Shaping a minibinder against restriction endonuclease subunit S

The surface this binder covers has two main parts. One is a long helix near the target's C-terminus, with a row of isoleucines and phenylalanines bordered by charged residues. The other is an exposed strand edge beside a hydrophobic patch. Both belong to restriction endonuclease subunit S from Bacteroidales, and the chain we use may be just one domain of it.

Target sequence: MKSDWKHSGVPFYRAREIAKLSIYGLVDNELYISEEHYNSLKEKFPVPKASDIMISAVGTIGKCYIVKESDKFYYKDASVLCLCNDYQINTKYIYHIMRSEYMLKQMYDNSKGTTVDTITIEKAKQYILPLPPLAEQQRIVAKIEETFSIFDGIQNSLEA

Starting binder, 63 residues: MTYRARDVSVNLDIDRPTLTVSGTLVDEDGNEKTVEEEFTLDPDSLDEVVWVRLDITGYDDDR

Every structure and outcome here is a computer prediction, and none has been measured.

At the start, the binder's N-terminal loop and first three strands lie against the long helix, its fourth strand pairs with target L129 and L131, and its tail runs past target L81 to C84. Each variant is made from the best design so far and compared with it. Substitutions are always in the binder.

We begin with L12→R + I14→E + L19→Y + V50→F, which the calculation disfavors. Binder L12, I14 and L19 originally rest on target I97, P130 and I140, respectively. The variant cannot be placed reliably, so its contacts are unknown. Putting charges against nonpolar partners is a plausible cost, though no single substitution can be blamed.

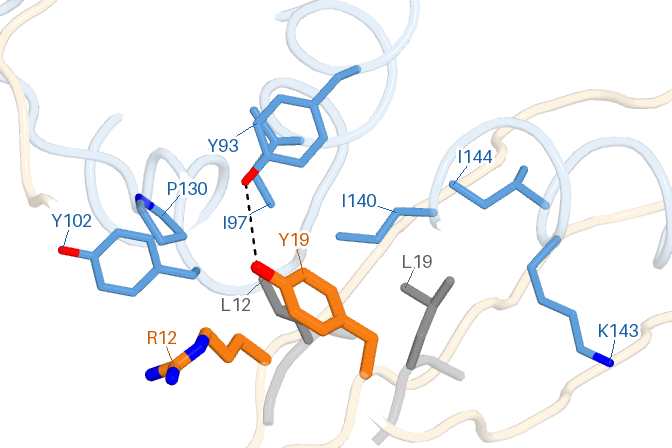
L19→Y and L12→R near target I97, I140 and I144, with old side chains in gray, new ones in orange and target residues in blue. Each close-up shows one of several predicted models, with close polar atoms joined by dashes; the discussion ignores those that don't recur across predictions.

L12→Y + V49→I + T57→V + Y59→R is also disfavored. In the starting design, binder L12 meets target I97, V49 lies on target P130 and P132, T57 bonds to the backbone of target C82, and Y59 touches target Y74 and D77. Again no dependable structure emerges, leaving the cause open.

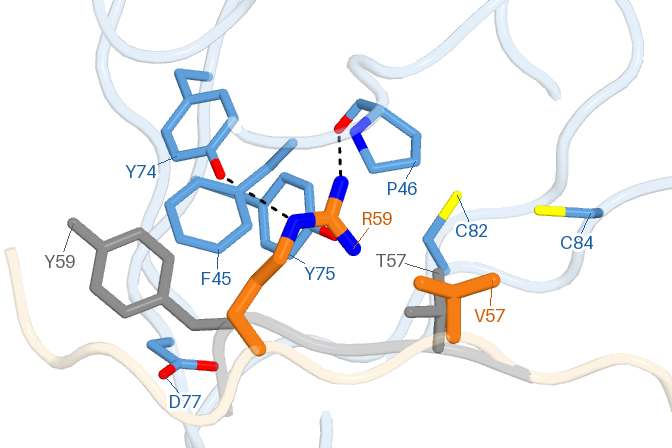
Y59→R and T57→V, with target Y74, D77 and C82.

Now take V8→K alone, which the calculation strongly favors. Valine in this N-terminal loop touches target F148. Lysine keeps that contact and adds a salt bridge to target D152, while binder Y3, R4 and A5 find new contacts along the helix. Lysine probably suits this boundary because its hydrocarbon stem can lie on the ring while its charged tip reaches the acid. We carry K8 forward.

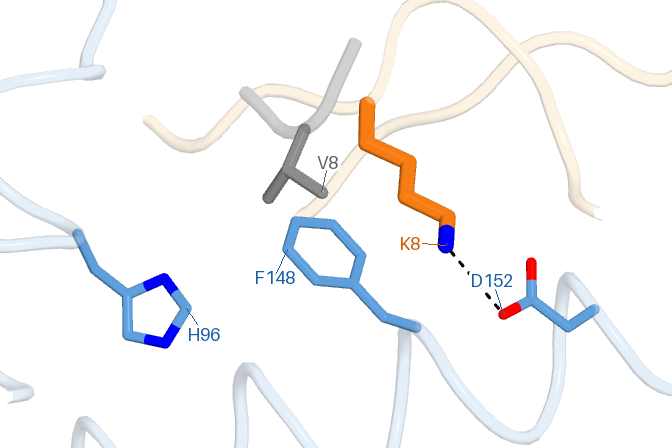
V8→K beside target H96, F148 and D152.

With F39→Y, the calculation shows no real preference. Either ring, projecting from the third strand, lies against target K143 and T147. The new hydroxyl forms a hydrogen bond to T147, which may only repay the cost of leaving water. F39 stays.

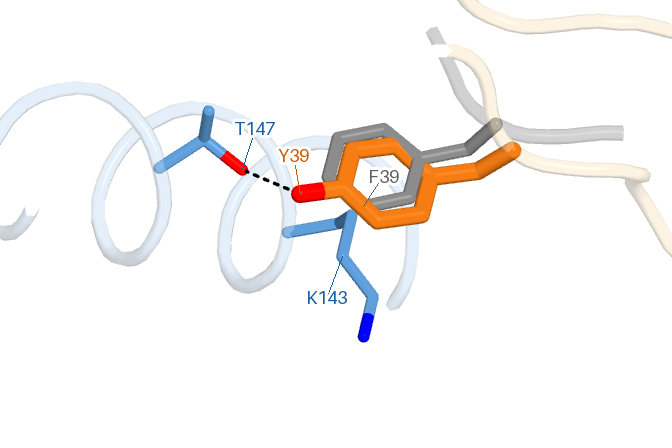
F39→Y against target K143 and T147.

I14→G + L19→Q + E48→N is strongly disfavored. Before the change, binder I14 covers target P130, E48 touches target P133, and L19 sits among target I140, K143 and I144. The variant's placement is uncertain, but removing one hydrophobic side chain and making another polar could leave that surface poorly covered.

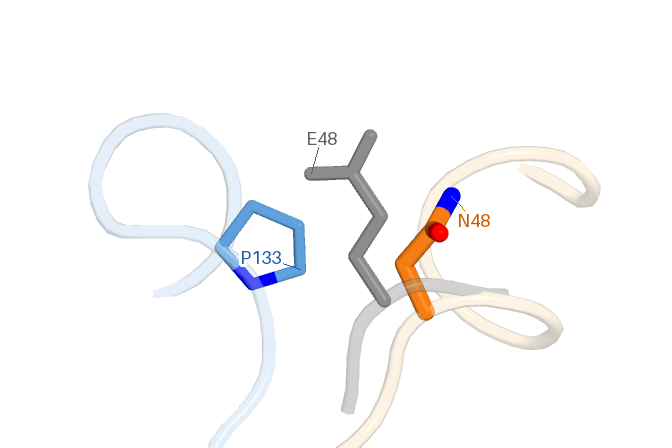
E48→N next to target P133.

V50→E comes out neither favored nor disfavored. This fourth-strand residue keeps its backbone hydrogen bond to target L131, although its packing there is lost. The backbone pairing appears to matter more than the valine side chain. We keep V50.

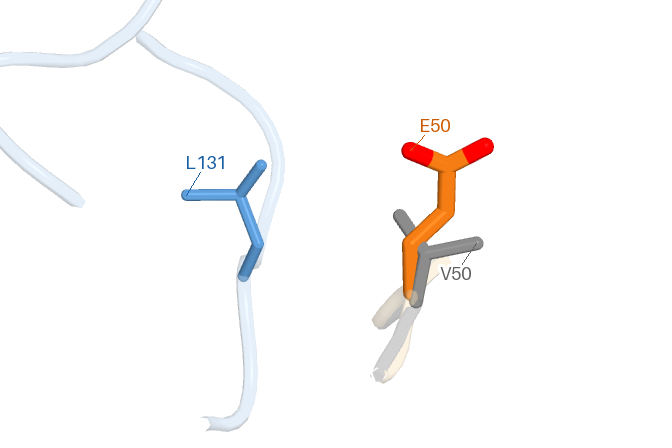
V50→E alongside target L131.

Next comes K8→V + E48→G + V50→F, and the calculation disfavors it heavily. No trustworthy complex shows what happens to the contacts with target P133 and L131, but valine cannot make lysine's salt bridge to target D152. Undoing that earlier gain probably explains at least part of the loss.

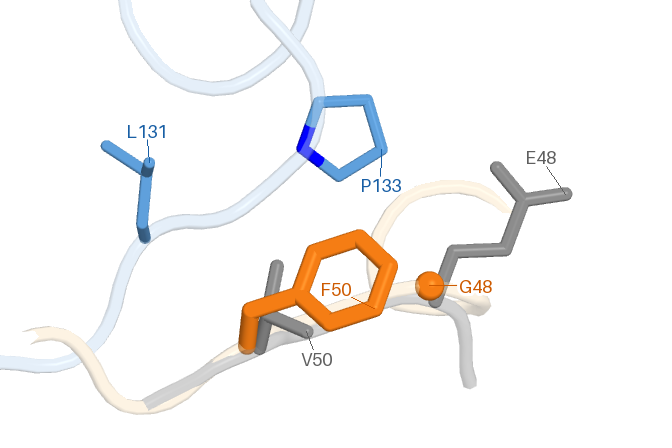
V50→F and E48→G, with target L131 and P133.

R4→Q + L19→V + F39→Y leaves the prediction about level and is not kept. Binder Q4 still touches target D152 but loses arginine's salt bridge, V19 retains only target I144 of leucine's partners, and Y39 again bonds to target T147. Unless these effects cancel, the charge at 4 is dispensable and a smaller aliphatic residue is tolerable at 19.

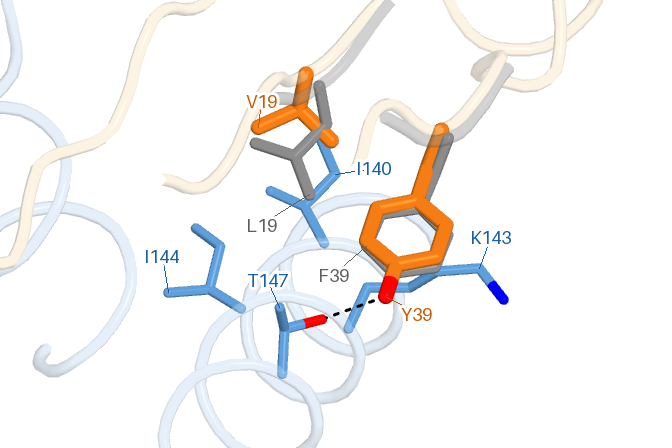
F39→Y and L19→V facing target I140, K143, I144 and T147.

The calculation strongly disfavors L12→W + R53→E + I56→T. Binder L12 normally nestles against target Y93 and I97, and I56 against target L81, L83 and A124, whereas R53 only grazes the target. Tryptophan may crowd the first site and threonine may be too polar for the second, but we have no reliable structure to check either idea.

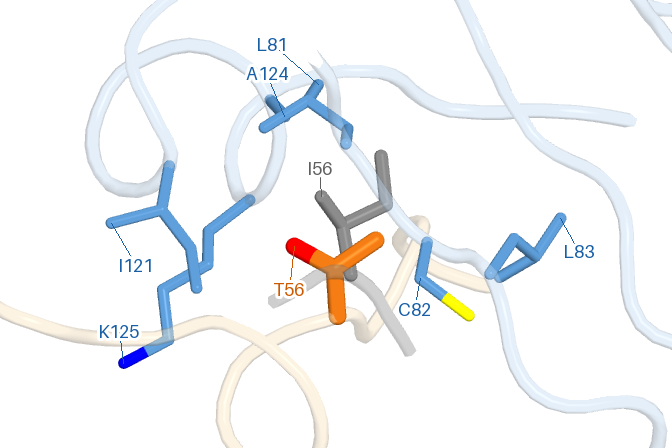
I56→T among target L81, L83, I121 and A124.

F39→Y + V49→T + D60→L + D62→I is favored by the calculation. The two aspartates in the fifth strand had no steady partners on the target. Now binder L60 reaches target L83, N85 and I89, and I62 meets target L81 and L83. Binder T49 stays against target P130 and P132, and Y39 bonds to target T147, while D55 loses its backbone bond to target C84. Since Y39 was neutral alone, the new hydrophobic coverage is a likely explanation, though it is not isolated. All four substitutions go forward.

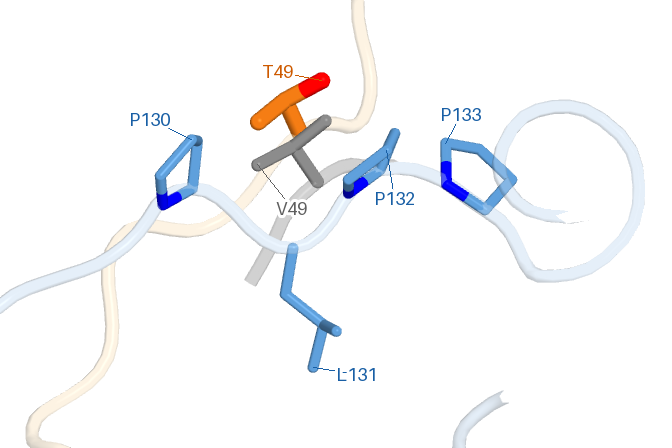
V49→T beside target P130, L131, P132 and P133.

For Y3→L + K8→W + L54→W, the calculation is unfavorable. Binder W54 reaches additional target residues, I55 and M103, and W8 lies on target F148 and F151. But the lysine salt bridge to target D152 gives way to a hydrogen bond, and position 3 leaves target N156 and E159. Disturbing the N-terminal loop may outweigh the added packing, even though binder R6 now pairs with D152.

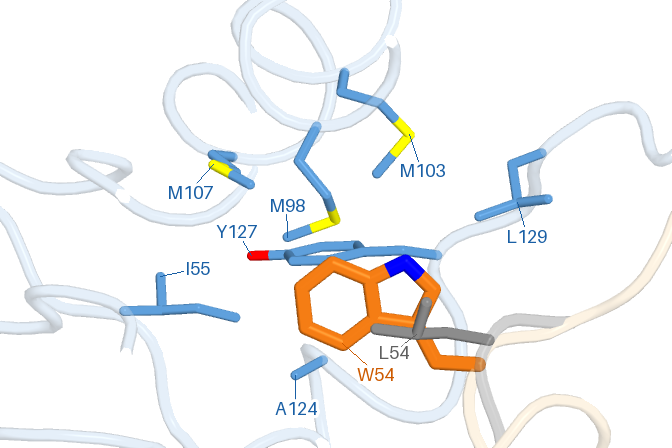
L54→W amid target I55, M98, M103, Y127 and L129.

K8→Y by itself is strongly disfavored. The tyrosine looks well accommodated, touching target F148 and F151 and hydrogen bonding to target D152. Yet the salt bridge disappears, and binder Y3 and R4 lose contacts with the helix. Together with the valine comparison, this suggests that a flexible, positive side chain here helps seat the whole loop.

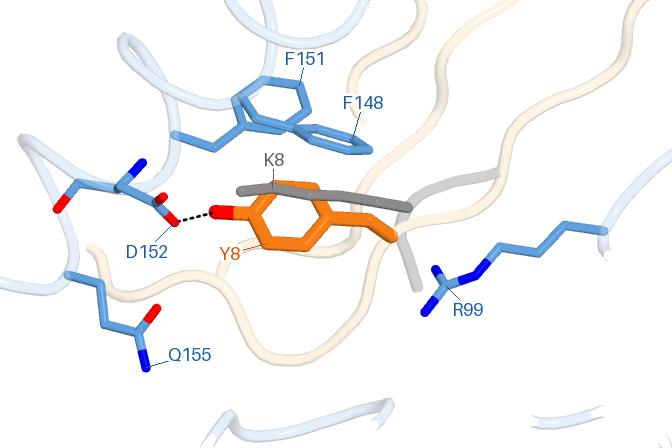
K8→Y with target R99, F148, F151 and D152.

The calculation disfavors T2→Y + V35→L + S45→K. Binder position 2 stays at the fringe of the interface, and position 35 remains on target F151. In the binder's short helix, K45 keeps target E136 and adds target R139. Bringing lysine near arginine could be costly, but the contacts give no clear explanation.

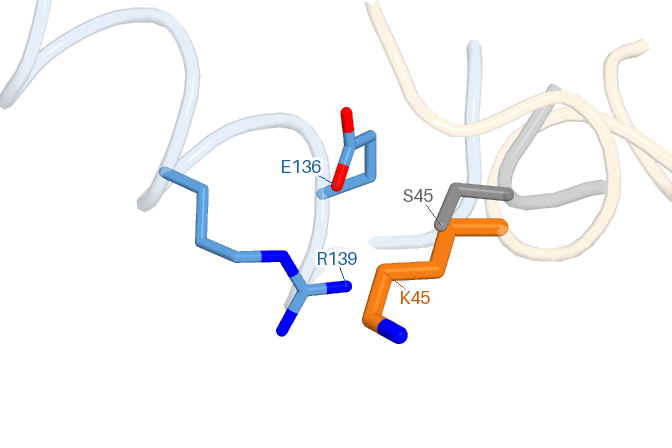
S45→K near target E136 and R139.

G23→M + S45→F + Y59→M + I62→M is disfavored by a wide margin. Binder M23 settles on target F151, F45 stays by target E136, and M59 gains a backbone bond to target C84. Meanwhile, position 62 leaves target L81 and L83 for I121 and K125, and binder Y3, R4 and A5 lose helix contacts. The losses at either end of the binder could be responsible.

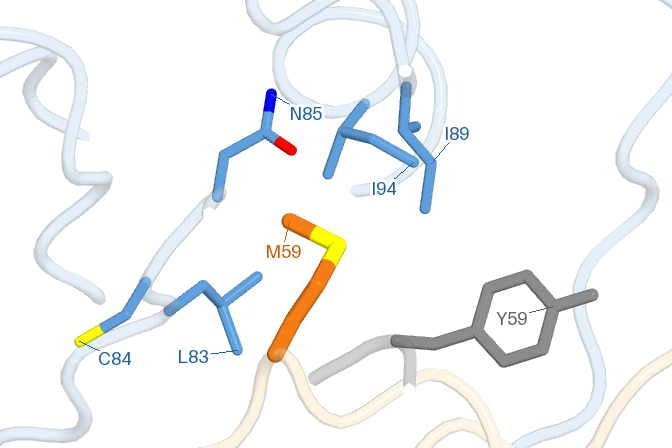
Y59→M near target C84, I89 and I94, with the old binder laid onto the new pose.

Y3→E + Y59→N + R63→V is disfavored as well. Binder E3 keeps tyrosine's contacts, although it puts an acid beside target E159, and N59 gives up target I89. At the binder's C-terminus, V63 loses both the contact with target P46 and the backbone bond to target C82, while I62 slips off target L83. A loosened fifth strand is one reasonable reading.

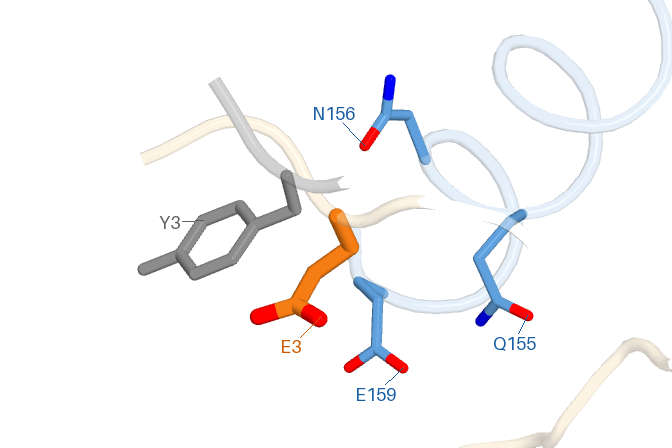
Y3→E beside target Q155, N156 and E159.

With N11→E + R53→N + Y59→G, we get a variant the calculation favors. Binder N11 and R53 made only glancing contact. Now E11, in the first strand, hydrogen bonds to the backbone of target E101 and Y102, despite the nearby negative charge of E101, and N53 bonds to the backbone of target Q126. Binder G59 trades packing against target I89 for a backbone bond to target D86, perhaps helped by glycine's flexibility. These bonds may share the credit, and all three substitutions are kept.

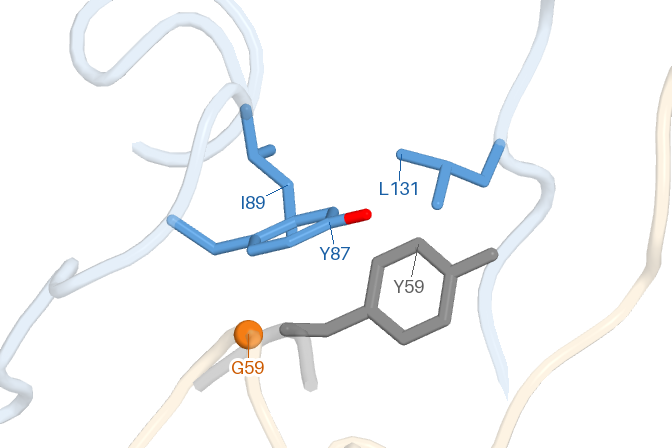
Y59→G with target Y87, I89 and L131.

The calculation is essentially indifferent to N53→L. Leucine replaces the hydrogen bond to target Q126 with packing against the same residue, which suggests that this particular bond is not essential. N53 stays.

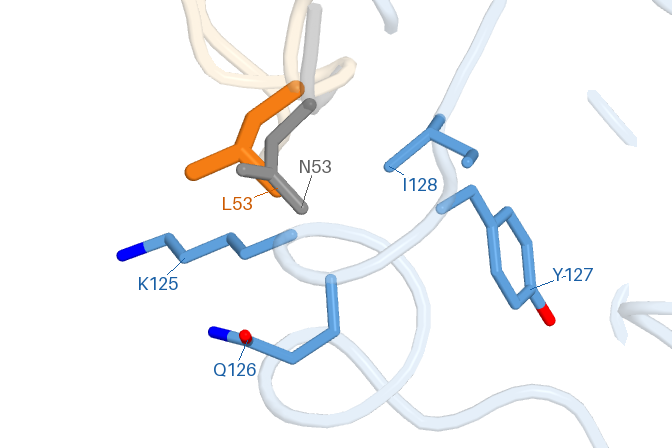
N53→L beside target K125, Q126, Y127 and I128.

The best design overall therefore carries V8→K + N11→E + F39→Y + V49→T + R53→N + Y59→G + D60→L + D62→I. The calculation strongly favors it over the start, and its interface is predicted with confidence.

Final sequence: MTYRARDKSVELDIDRPTLTVSGTLVDEDGNEKTVEEEYTLDPDSLDETVWVNLDITGGLDIR

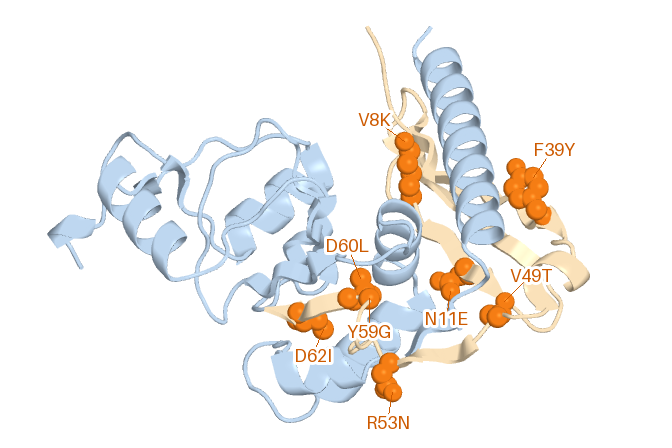
The whole final complex, with the target in pale blue, the binder in pale orange and side chains that differ from the start as orange spheres.

So what does this target want from a binder? Along the long helix, the predictions favor lysine at binder position 8, spanning target F148 and D152. That is the clearest lesson, since both valine and tyrosine fare far worse in direct comparisons. The favored designs also keep aliphatic residues at binder 10, 12, 14, 19 and 21, covering the surface around target I97, P130, I140 and I144. Either phenylalanine or tyrosine serves at 39.

Along the target's strands, the predictions favor backbone pairing backed by hydrophobic side chains. Binder 50, 52 and 54 pair with target L131, L129 and Y127, with binder W51 lying across target Y102 and I128 to P130. Binder 61 and 63 pair with target C84 and C82, while L60 and I62 cover the patch around target L83. Glutamate at 11 and glycine at 59 add bonds to the target backbone, though their support, like that for L60 and I62, comes only from combined substitutions. Positions 50 and 53 allow some choice of side chain.

The predictions argue against replacing K8 and, more tentatively, against charged, polar or bulky aromatic residues at 12, 14 and 19, or changes that pull either end of the binder from its seat. An extra local contact is no guarantee of better predicted binding, so always look at what the rest of the interface gives up.